Target: DOPA 4,5-dioxygenase family protein from Vibrio atypicus, possibly one domain of it: MSYPQNNYKNYHAHIYFNNQSQALATRLHAHASSQLGLTVGKINLRPVGPHIDWSFSIEFDHNEFYIVIPWLDEARESLSVLVHAVTDNEYQDHTEYAYWLGEPVSLELSIFKN
Starting antibody, VH then VL, each chain numbered sequentially: VH: QVQLVESGAEVKKPGSSVKVSCKASGGTLSDDIVSWVRQAPGQGPEWMGGISLLYGLTKYAPKFQGRVTITADDFAGTVYMELSSLRSEDTAMYYCAKTPPELLFGDMAVWGKGTTVTVSS VL: QSVLTQPPSVSAAPGQKVTISCSGSSSNIDRYYVSWYQQLPGTAPKLLIYDDNKRASGIPDRFSGSKSGTSATLGITGLQTGDEADYYCGTTDSSLGSPGVFGGGTKLTVL

The predicted pose of the binder on its target:
């Protein structure tokens, strides 16, 4: 997948982490919310929805894109980040309308089919 | 330690606009998120919108999208909220509130005393 | 009407314990952190609890927060007459697209 391009109106980013990187993930979570003023989900220390690894979400729009994406790509270090569009079709959002920063991780997409 | 002071109470006619200011005293707002919240008489608070002062990014509650504008003057340390096309239902106490860097957006740790906006014909 | 439902009122005697509930959904309380605010008569709201269960600075440990699924709870022990106030839960709601939603509030009376 190529670097994220600003082709959609609304986005979610999902930052994946584990035990060893939890401190970094917590700092990213705080910065996204308290410095950027972005909506963030709670920090999940278990699988949730399609997200198998531990994760949290950031919500942003096309006006915020050019601030959020460069920040994520630099600040994530070795963490994997999924950036996807938010449309009426969650399966397409996580496949066709998705980008990756860093190494892709496995997703459980069967939850979006029936 | 930081205190927030809104501008004075206003009486407005329907269809007009109001612009309320919020200043910090005893500290700075430079890295904070500042929100505007209103509360009509006898009702709960209602979040209107907020601004990230470090990045200048704004968010608005959908109910107010298109009628509310939140801006900041970096030199004056002042945040403004302008609400247009006023209606009698906009009569409320208006608060500014801030989220310090260690808390999450939506966690309003410091509140102003509020200012009343009254809309009557 | 708010997407967050609170009882309109609760009461208890000094020294007792109360809980105040906040019922939401998978689009708010289940997905996002919950905060609680106290509003004393004639004053602005004051942050009590953030991140579901963390006390804000200067808040005594007799105030506590918890969450289970789509429901959050504020607990207050050792009730004092000064605790008479309105209490609001707050969180984000993804279905409304609002980073700040409040419950309708609960009036606490200390008898």
């Amino acid at each position: 997948m190529s670097y994220p391009q600003n082709n959609y109106k609304n986005y979610h980013a999902h930052i994946y982490f584990n035990n060893q990187s939890q401190a970094l993930a917590t700092r990213l979570h705080a910065h996204a919310s308290s410095q950027l003023g972005l909506t963030v989900g709670k920090i999940n220390l278990r699988p949730v929805g399609p997200h198998i690894d531990w994760s949290f979400s950031i919500e942003f729009d096309h006006n915020e894109f050019y601030i959020v994406i460069p920040w994520l790509d630099e600040a994530r270090e070795s963490l994997s980040v999924l950036v996807h569009a938010v449309t009426d079709n969650e399966y397409q959002d996580h496949t066709e309308y998705a980008y990756w920063l860093g190494e892709p991780v496995s997703l459980e997409l069967s939850i979006f089919k029936n | 330690q930081v205190q927030l002071v809104e501008s004075g109470a206003e009486v407005k006619k329907p269809g007009s606009s109001v612009k309320v200011s919020c200043k910090a005293s005893g500290g700075t707002l430079s890295d904070d998120i500042v929100s505007w919240v209103r509360q009509a008489p006898g009702q709960g608070p209602e979040w209107m919108g907020g601004i990230s002062l470090l990045y200048g990014l704004t968010k608005y509650a959908p109910k107010f999208q298109g009628r509310v504008t939140i801006t900041a003057d970096d030199f004056a340390g002042t945040v403004y909220m302008e609400l247009s096309s006023l209606r009698s239902e906009d009569t409320a106490m208006y608060y500014c509130a801030k989220t310090p860097p260690e808390l999450l957006f939506g966690d309003m740790a410091v509140w102003g005393k509020g200012t009343t906006v009254t809309v009557s014909s | 009407q708010s997407v967050l439902t609170q009882p309109p009122s609760v009461s208890a005697a000094p020294g007792q314990k109360v809980t105040i509930s906040c019922s939401g959904s998978s689009s708010n309380i289940d997905r996002y952190y919950v905060s609680w605010y106290q509003q004393l008569p004639g004053t602005a709201p004051k942050l009590l609890i953030y991140d579901d269960n963390k006390r804000a600075s200067g808040i005594p440990d007799r105030f506590s927060g918890s969450k289970s699924g789509t429901s959050a709870t504020l607990g207050i022990t050792g009730l004092q007459t000064g605790d008479e106030a309105d209490y609001y839960c707050g969180t984000t709601d993804s279905s409304l697209g609002s980073p700040g939603v409040f419950g309708g509030g609960t009036k606490l009376t200390v008898l």

Every structure and outcome below is a prediction model's opinion of the interface; nothing here has been measured in a lab.

### VH Ile33→His with VL Arg31→Asp

After VH Ile33→His and VL Arg31→Asp together, does the antibody bind the target more or less avidly?

Far less avidly, the prediction says, so the starting design stays the reference. In CDR-H1, Ile33 packs on the target's Ser34 and Gly37. In CDR-L1, Arg31 forms a salt bridge with target Glu59 and a backbone-to-backbone hydrogen bond with target Lys42. The variant has no reliable pose. Asp would set negative charge near Glu59, a likely problem, but the pair can't be separated.

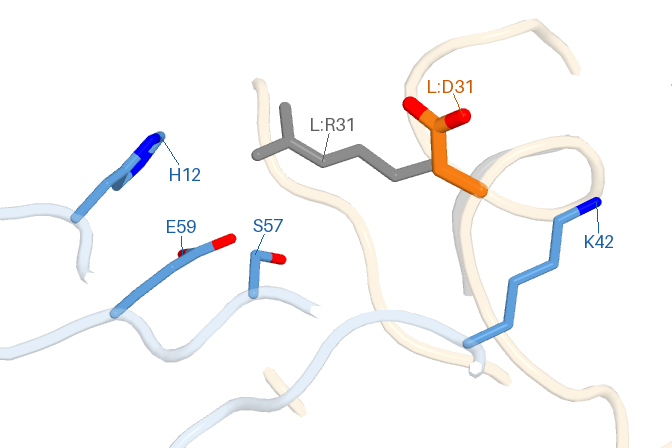
VL Arg31→Asp near target His12, Lys42, Ser57 and Glu59, with the old side chain gray, the new one orange and the target's residues blue. Dashes in these pictures mark polar contacts in a single prediction; a bond that most other predictions lack is treated as absent in the text.

### VH Ile33→Val

Would a VH Ile33→Val variant bind the target less well than the reference?

No, about as well, by prediction; the reference is kept. Val33 still packs on the target's Ser34 but loses Gly37, while VH Asp31 gains a backbone hydrogen bond to target Gln35. Val is only slightly smaller than Ile and just as greasy, which probably explains the tolerance.

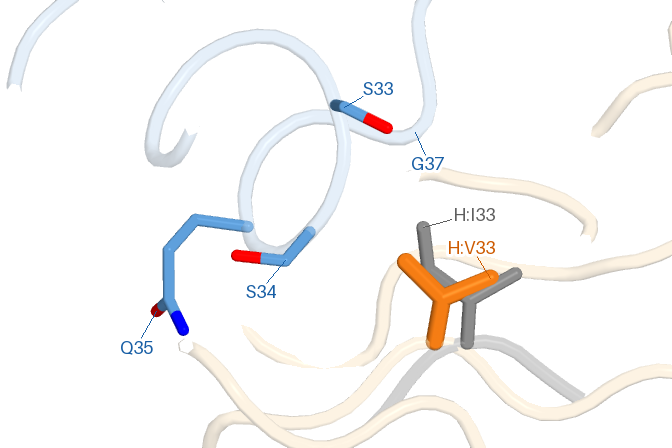
VH Ile33→Val beside target Ser33, Ser34, Gln35 and Gly37.

### VL Tyr33→Trp

Does VL Tyr33→Trp leave binding intact?

No, it is predicted to impair binding severely, and the reference stands. Tyr33, in CDR-L1, packs on the target's His29 and Lys42, and its side chain hydrogen-bonds to the backbone of target Ile43. The Trp variant has no trustworthy pose. Trp is bulkier and lacks Tyr's hydroxyl, so it may neither fit nor replace that hydrogen bond.

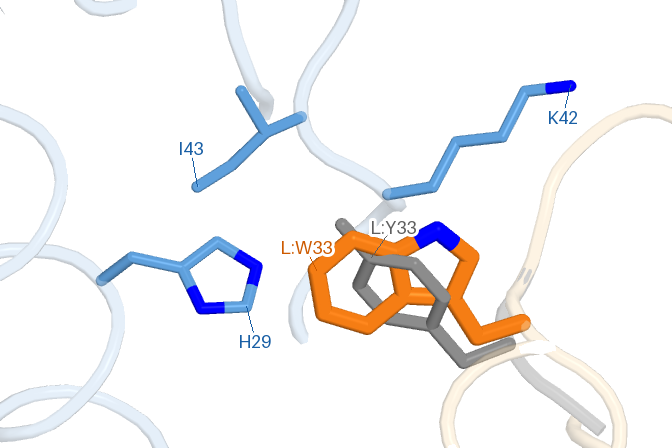
VL Tyr33→Trp with target His29, Lys42 and Ile43.

### VH Asp31→Ser, Ser52→Ala, Leu54→Tyr and Asp107→Thr

I only have budget for variants that improve binding. Does this set of four VH swaps qualify?

It qualifies: predicted binding goes up, and all four swaps carry into the new reference. The contacts don't show why. Ser52 gives up its side-chain hydrogen bond to the backbone of target Gln35, and Ala52 makes only light contact. Tyr54 and Ser31 also touch the target lightly, and position 107 has no steady contact before or after. Elsewhere, Tyr55 loses its hydrogen bond to target His31. No single swap can take the credit.

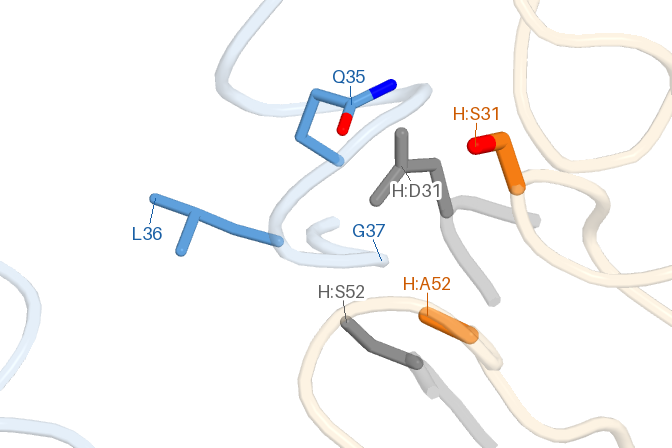
VH Ser52→Ala and Asp31→Ser near target Gln35, Leu36 and Gly37.

### VH Pro101→Leu

Rank VH Pro101→Leu against the reference: which binds the target more strongly?

Neither; they look equivalent in the prediction, and Pro101 stays. This CDR-H3 residue reaches the target through its backbone, which hydrogen-bonds to Ser34. Leu101 makes the same bond, presumably because the backbone, not the side chain, does the work.

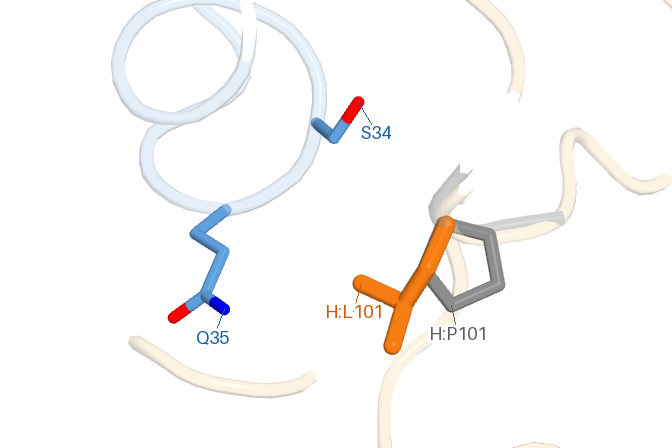
VH Pro101→Leu beside target Ser34 and Gln35.

### VH Tyr55→Leu

After VH Tyr55→Leu, is the target bound more or less avidly?

Far less avidly, as modelled, so Tyr55 remains in the reference. There, this CDR-H2 side chain packs on the target's Gln35 and Leu36. The Leu variant yields no dependable pose, so there are no new contacts to compare, and the cause stays open.

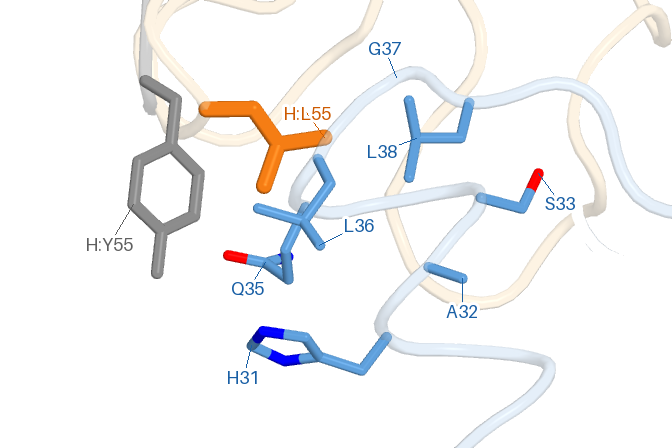
VH Tyr55→Leu, laid onto the earlier design's pose, around target His31, Ala32, Ser33, Gln35, Leu36, Gly37 and Leu38.

### VH Tyr55→Phe with Phe105→Gln

Would a variant with VH Tyr55→Phe and Phe105→Gln bind less well than the reference?

Yes, far less well, according to the model; neither swap is kept. Yet the contacts look healthy. Phe55 still packs on target Gln35 and Leu36. In CDR-H3, Gln105 keeps the backbone hydrogen bond to target Ser33 and the packing on Gly37, and its side chain adds a hydrogen bond to Gly37's backbone. VH Lys59 does lose its packing on target Leu38, but that hardly accounts for so large a drop.

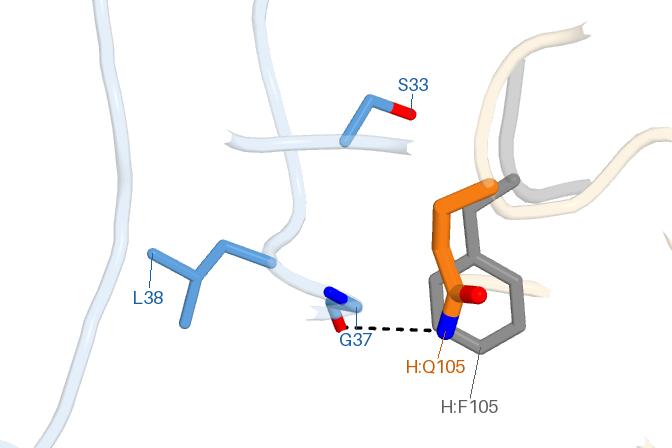
VH Phe105→Gln with target Ser33, Gly37 and Leu38.

### VH Leu104→Pro

Does VH Leu104→Pro leave binding intact?

No, binding is predicted to suffer, and Leu104 stays. Near the tip of CDR-H3, Leu104 packs on the target's His29 and Ser33. Pro104 only grazes Ser33 and Ser34, although neighboring VH Leu103 gains a backbone hydrogen bond to Ser34. The likely reason is lost greasy contact: Pro has a smaller side chain.

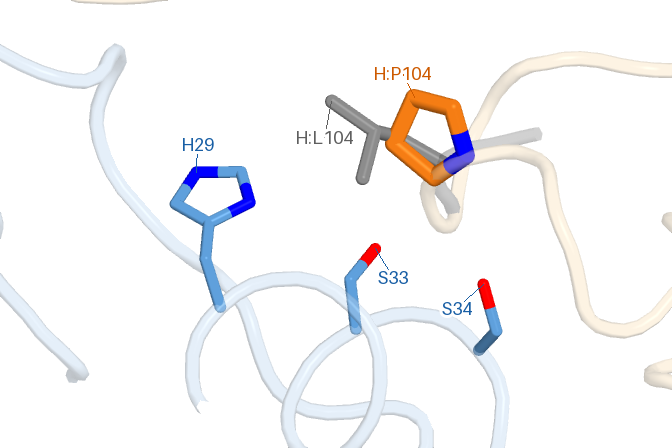
VH Leu104→Pro near target His29, Ser33 and Ser34.

### VH Ala52→Ser with VL Tyr32→Arg

The budget still covers only improvements. Does VH Ala52→Ser plus VL Tyr32→Arg qualify?

It doesn't; predicted binding falls sharply, and the reference is unchanged. Ser52 regains its hydrogen bond to the backbone of target Gln35. In CDR-L1, Tyr32 packs on the target's Thr39, Val40 and Gly41 and hydrogen-bonds to Glu59. Arg32 forms a salt bridge with Glu59, but VL Arg31 loses its own. Two positive side chains may be competing for one acid, though the paired swaps leave blame unassigned.

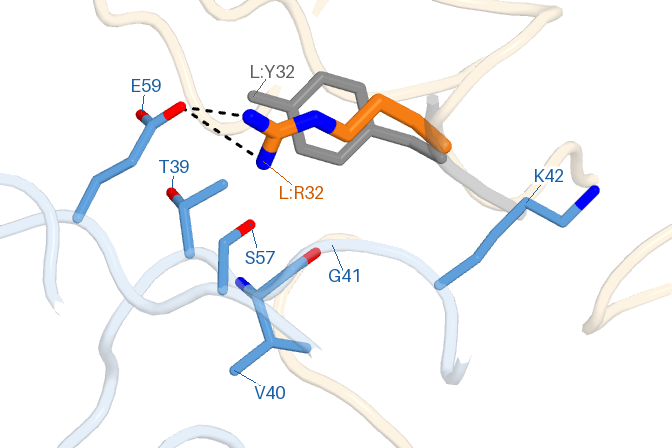
VL Tyr32→Arg among target Thr39, Val40, Gly41, Lys42, Ser57 and Glu59.

### VH Tyr55→Gly

Rank VH Tyr55→Gly against the reference: which is the stronger binder?

The variant appears stronger in the prediction, and Gly55 joins the reference. Tyr55's packing on target Leu36 disappears, leaving Gly55 lightly touching Gln35. Meanwhile VH Tyr54 now packs on the target's His31 and Leu36. Removing one bulky side chain probably makes room for its neighbor.

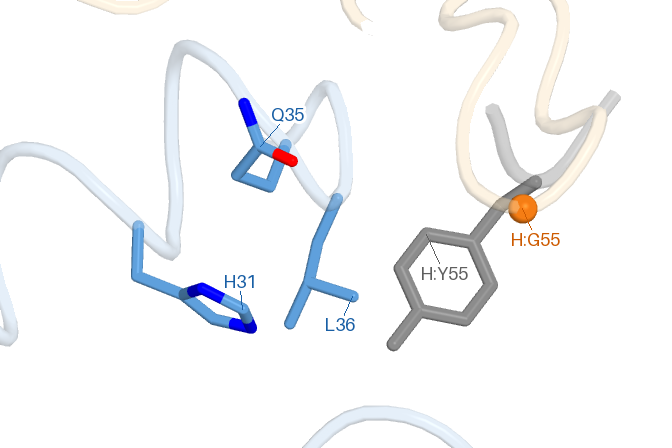
VH Tyr55→Gly beside target His31, Gln35 and Leu36.

### VH Tyr54→Leu

With Gly55 in place, does VH Tyr54→Leu make binding more or less avid?

Less avid, the model expects, so Tyr54 stays. Tyr54 packs on the target's His31, Gln35 and Leu36; Leu54 packs on Gln35 alone. A smaller side chain without an aromatic ring probably covers less of this patch.

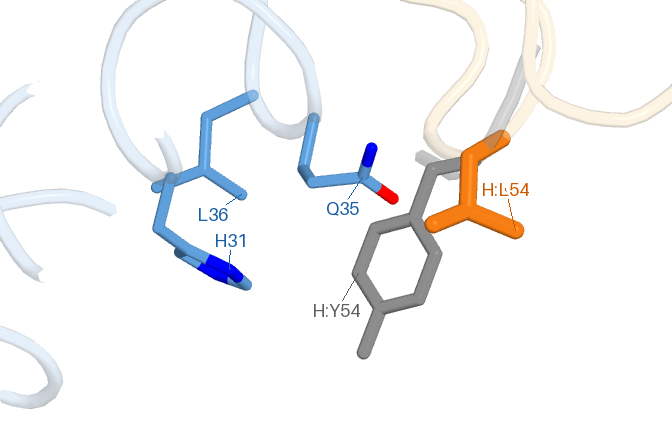
VH Tyr54→Leu with target His31, Gln35 and Leu36.

### VH Pro101→Leu, on the updated reference

Would VH Pro101→Leu, now alongside Tyr54 and Gly55, bind less well than the reference?

Yes, far less well, by prediction, and Pro101 is retained. The reference has the familiar backbone hydrogen bond to target Ser34, but this time the Leu variant has no credible pose. The same swap looked neutral beside Tyr55. The contacts don't explain the change, but they do warn that tolerance can depend on the surrounding sequence.

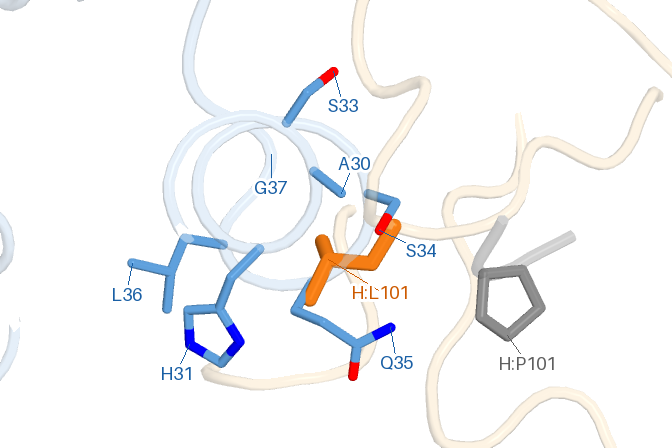
VH Pro101→Leu, laid onto the earlier design's pose, around target Ala30, His31, Ser33, Ser34, Gln35, Leu36 and Gly37.

### VH Ser31→Thr

Does VH Ser31→Thr leave binding intact?

Yes, essentially untouched in the prediction; the reference keeps Ser31. Thr31 loses the backbone hydrogen bond to target Gln35, and VH Tyr54 no longer packs on target His31 or Leu36. Ser and Thr are both small and polar, which may be why the swap is tolerated. Still, the unchanged outcome cautions against reading too much into any one contact.

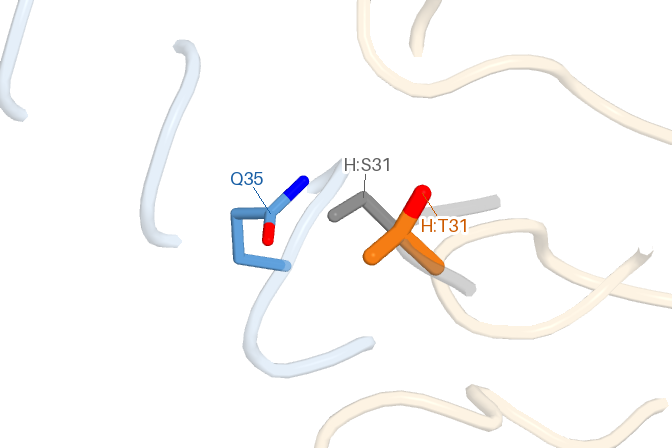
VH Ser31→Thr beside target Gln35.

### VH Phe105→Tyr with VL Tyr32→Phe

Does VH Phe105→Tyr plus VL Tyr32→Phe earn a place in a budget reserved for improvements?

It does; predicted binding goes up, and both swaps are adopted. Tyr105 keeps the backbone hydrogen bond to target Ser33 and the packing on Gly37. Phe32 gives up the hydrogen bond to target Glu59 but still packs on Thr39, Val40, Gly41 and Glu59. Both positions stay aromatic, which probably preserves the packing; which swap helps is unresolved.

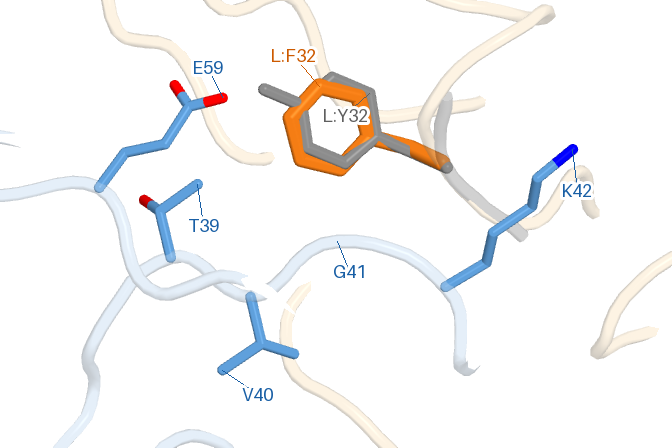
VL Tyr32→Phe near target Thr39, Val40, Gly41, Lys42 and Glu59.

### The overall best

That variant is the best of the series, predicted to bind far better than the starting design: VH: QVQLVESGAEVKKPGSSVKVSCKASGGTLSSDIVSWVRQAPGQGPEWMGGIALYGGLTKYAPKFQGRVTITADDFAGTVYMELSSLRSEDTAMYYCAKTPPELLYGTMAVWGKGTTVTVSS VL: QSVLTQPPSVSAAPGQKVTISCSGSSSNIDRFYVSWYQQLPGTAPKLLIYDDNKRASGIPDRFSGSKSGTSATLGITGLQTGDEADYYCGTTDSSLGSPGVFGGGTKLTVL

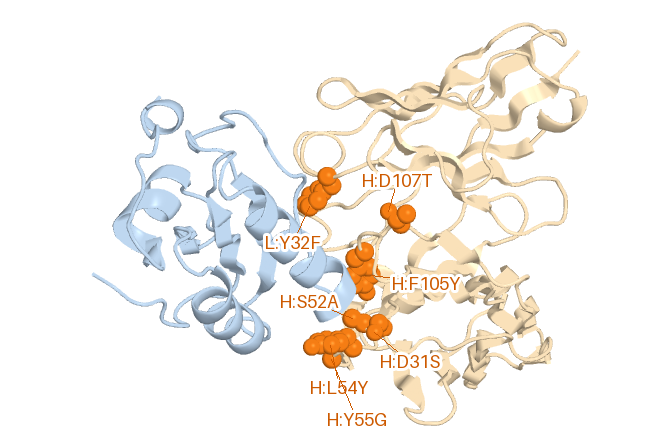
The whole final complex, target pale blue and antibody pale orange, with side chains that differ from the start as orange spheres.

### What this target wants from a binder

The predictions favor a VL CDR-L1 with Tyr at 33, where Trp fails, and an aromatic at 32, where Tyr and Phe both serve. Arg32 looks poor, though it was tested only with a second swap. Arg31 suits target Glu59; Asp there is doubtful, again from a paired test.

In VH, keep a greasy Ile or Val at 33 and Leu at 104, avoiding Pro at 104. An aromatic at 105 looks sensible, though Gln was never tested alone. In CDR-H2, Tyr54 beside Gly55 is favored: Leu weakens predicted binding at either position. Lys59, never varied, pairs with target Glu64 in the final model. Keep Pro101, since Leu is tolerated in only one of two backgrounds. Small polar Ser or Thr works at 31, while the separate effects of Ala52 and Thr107 remain unknown.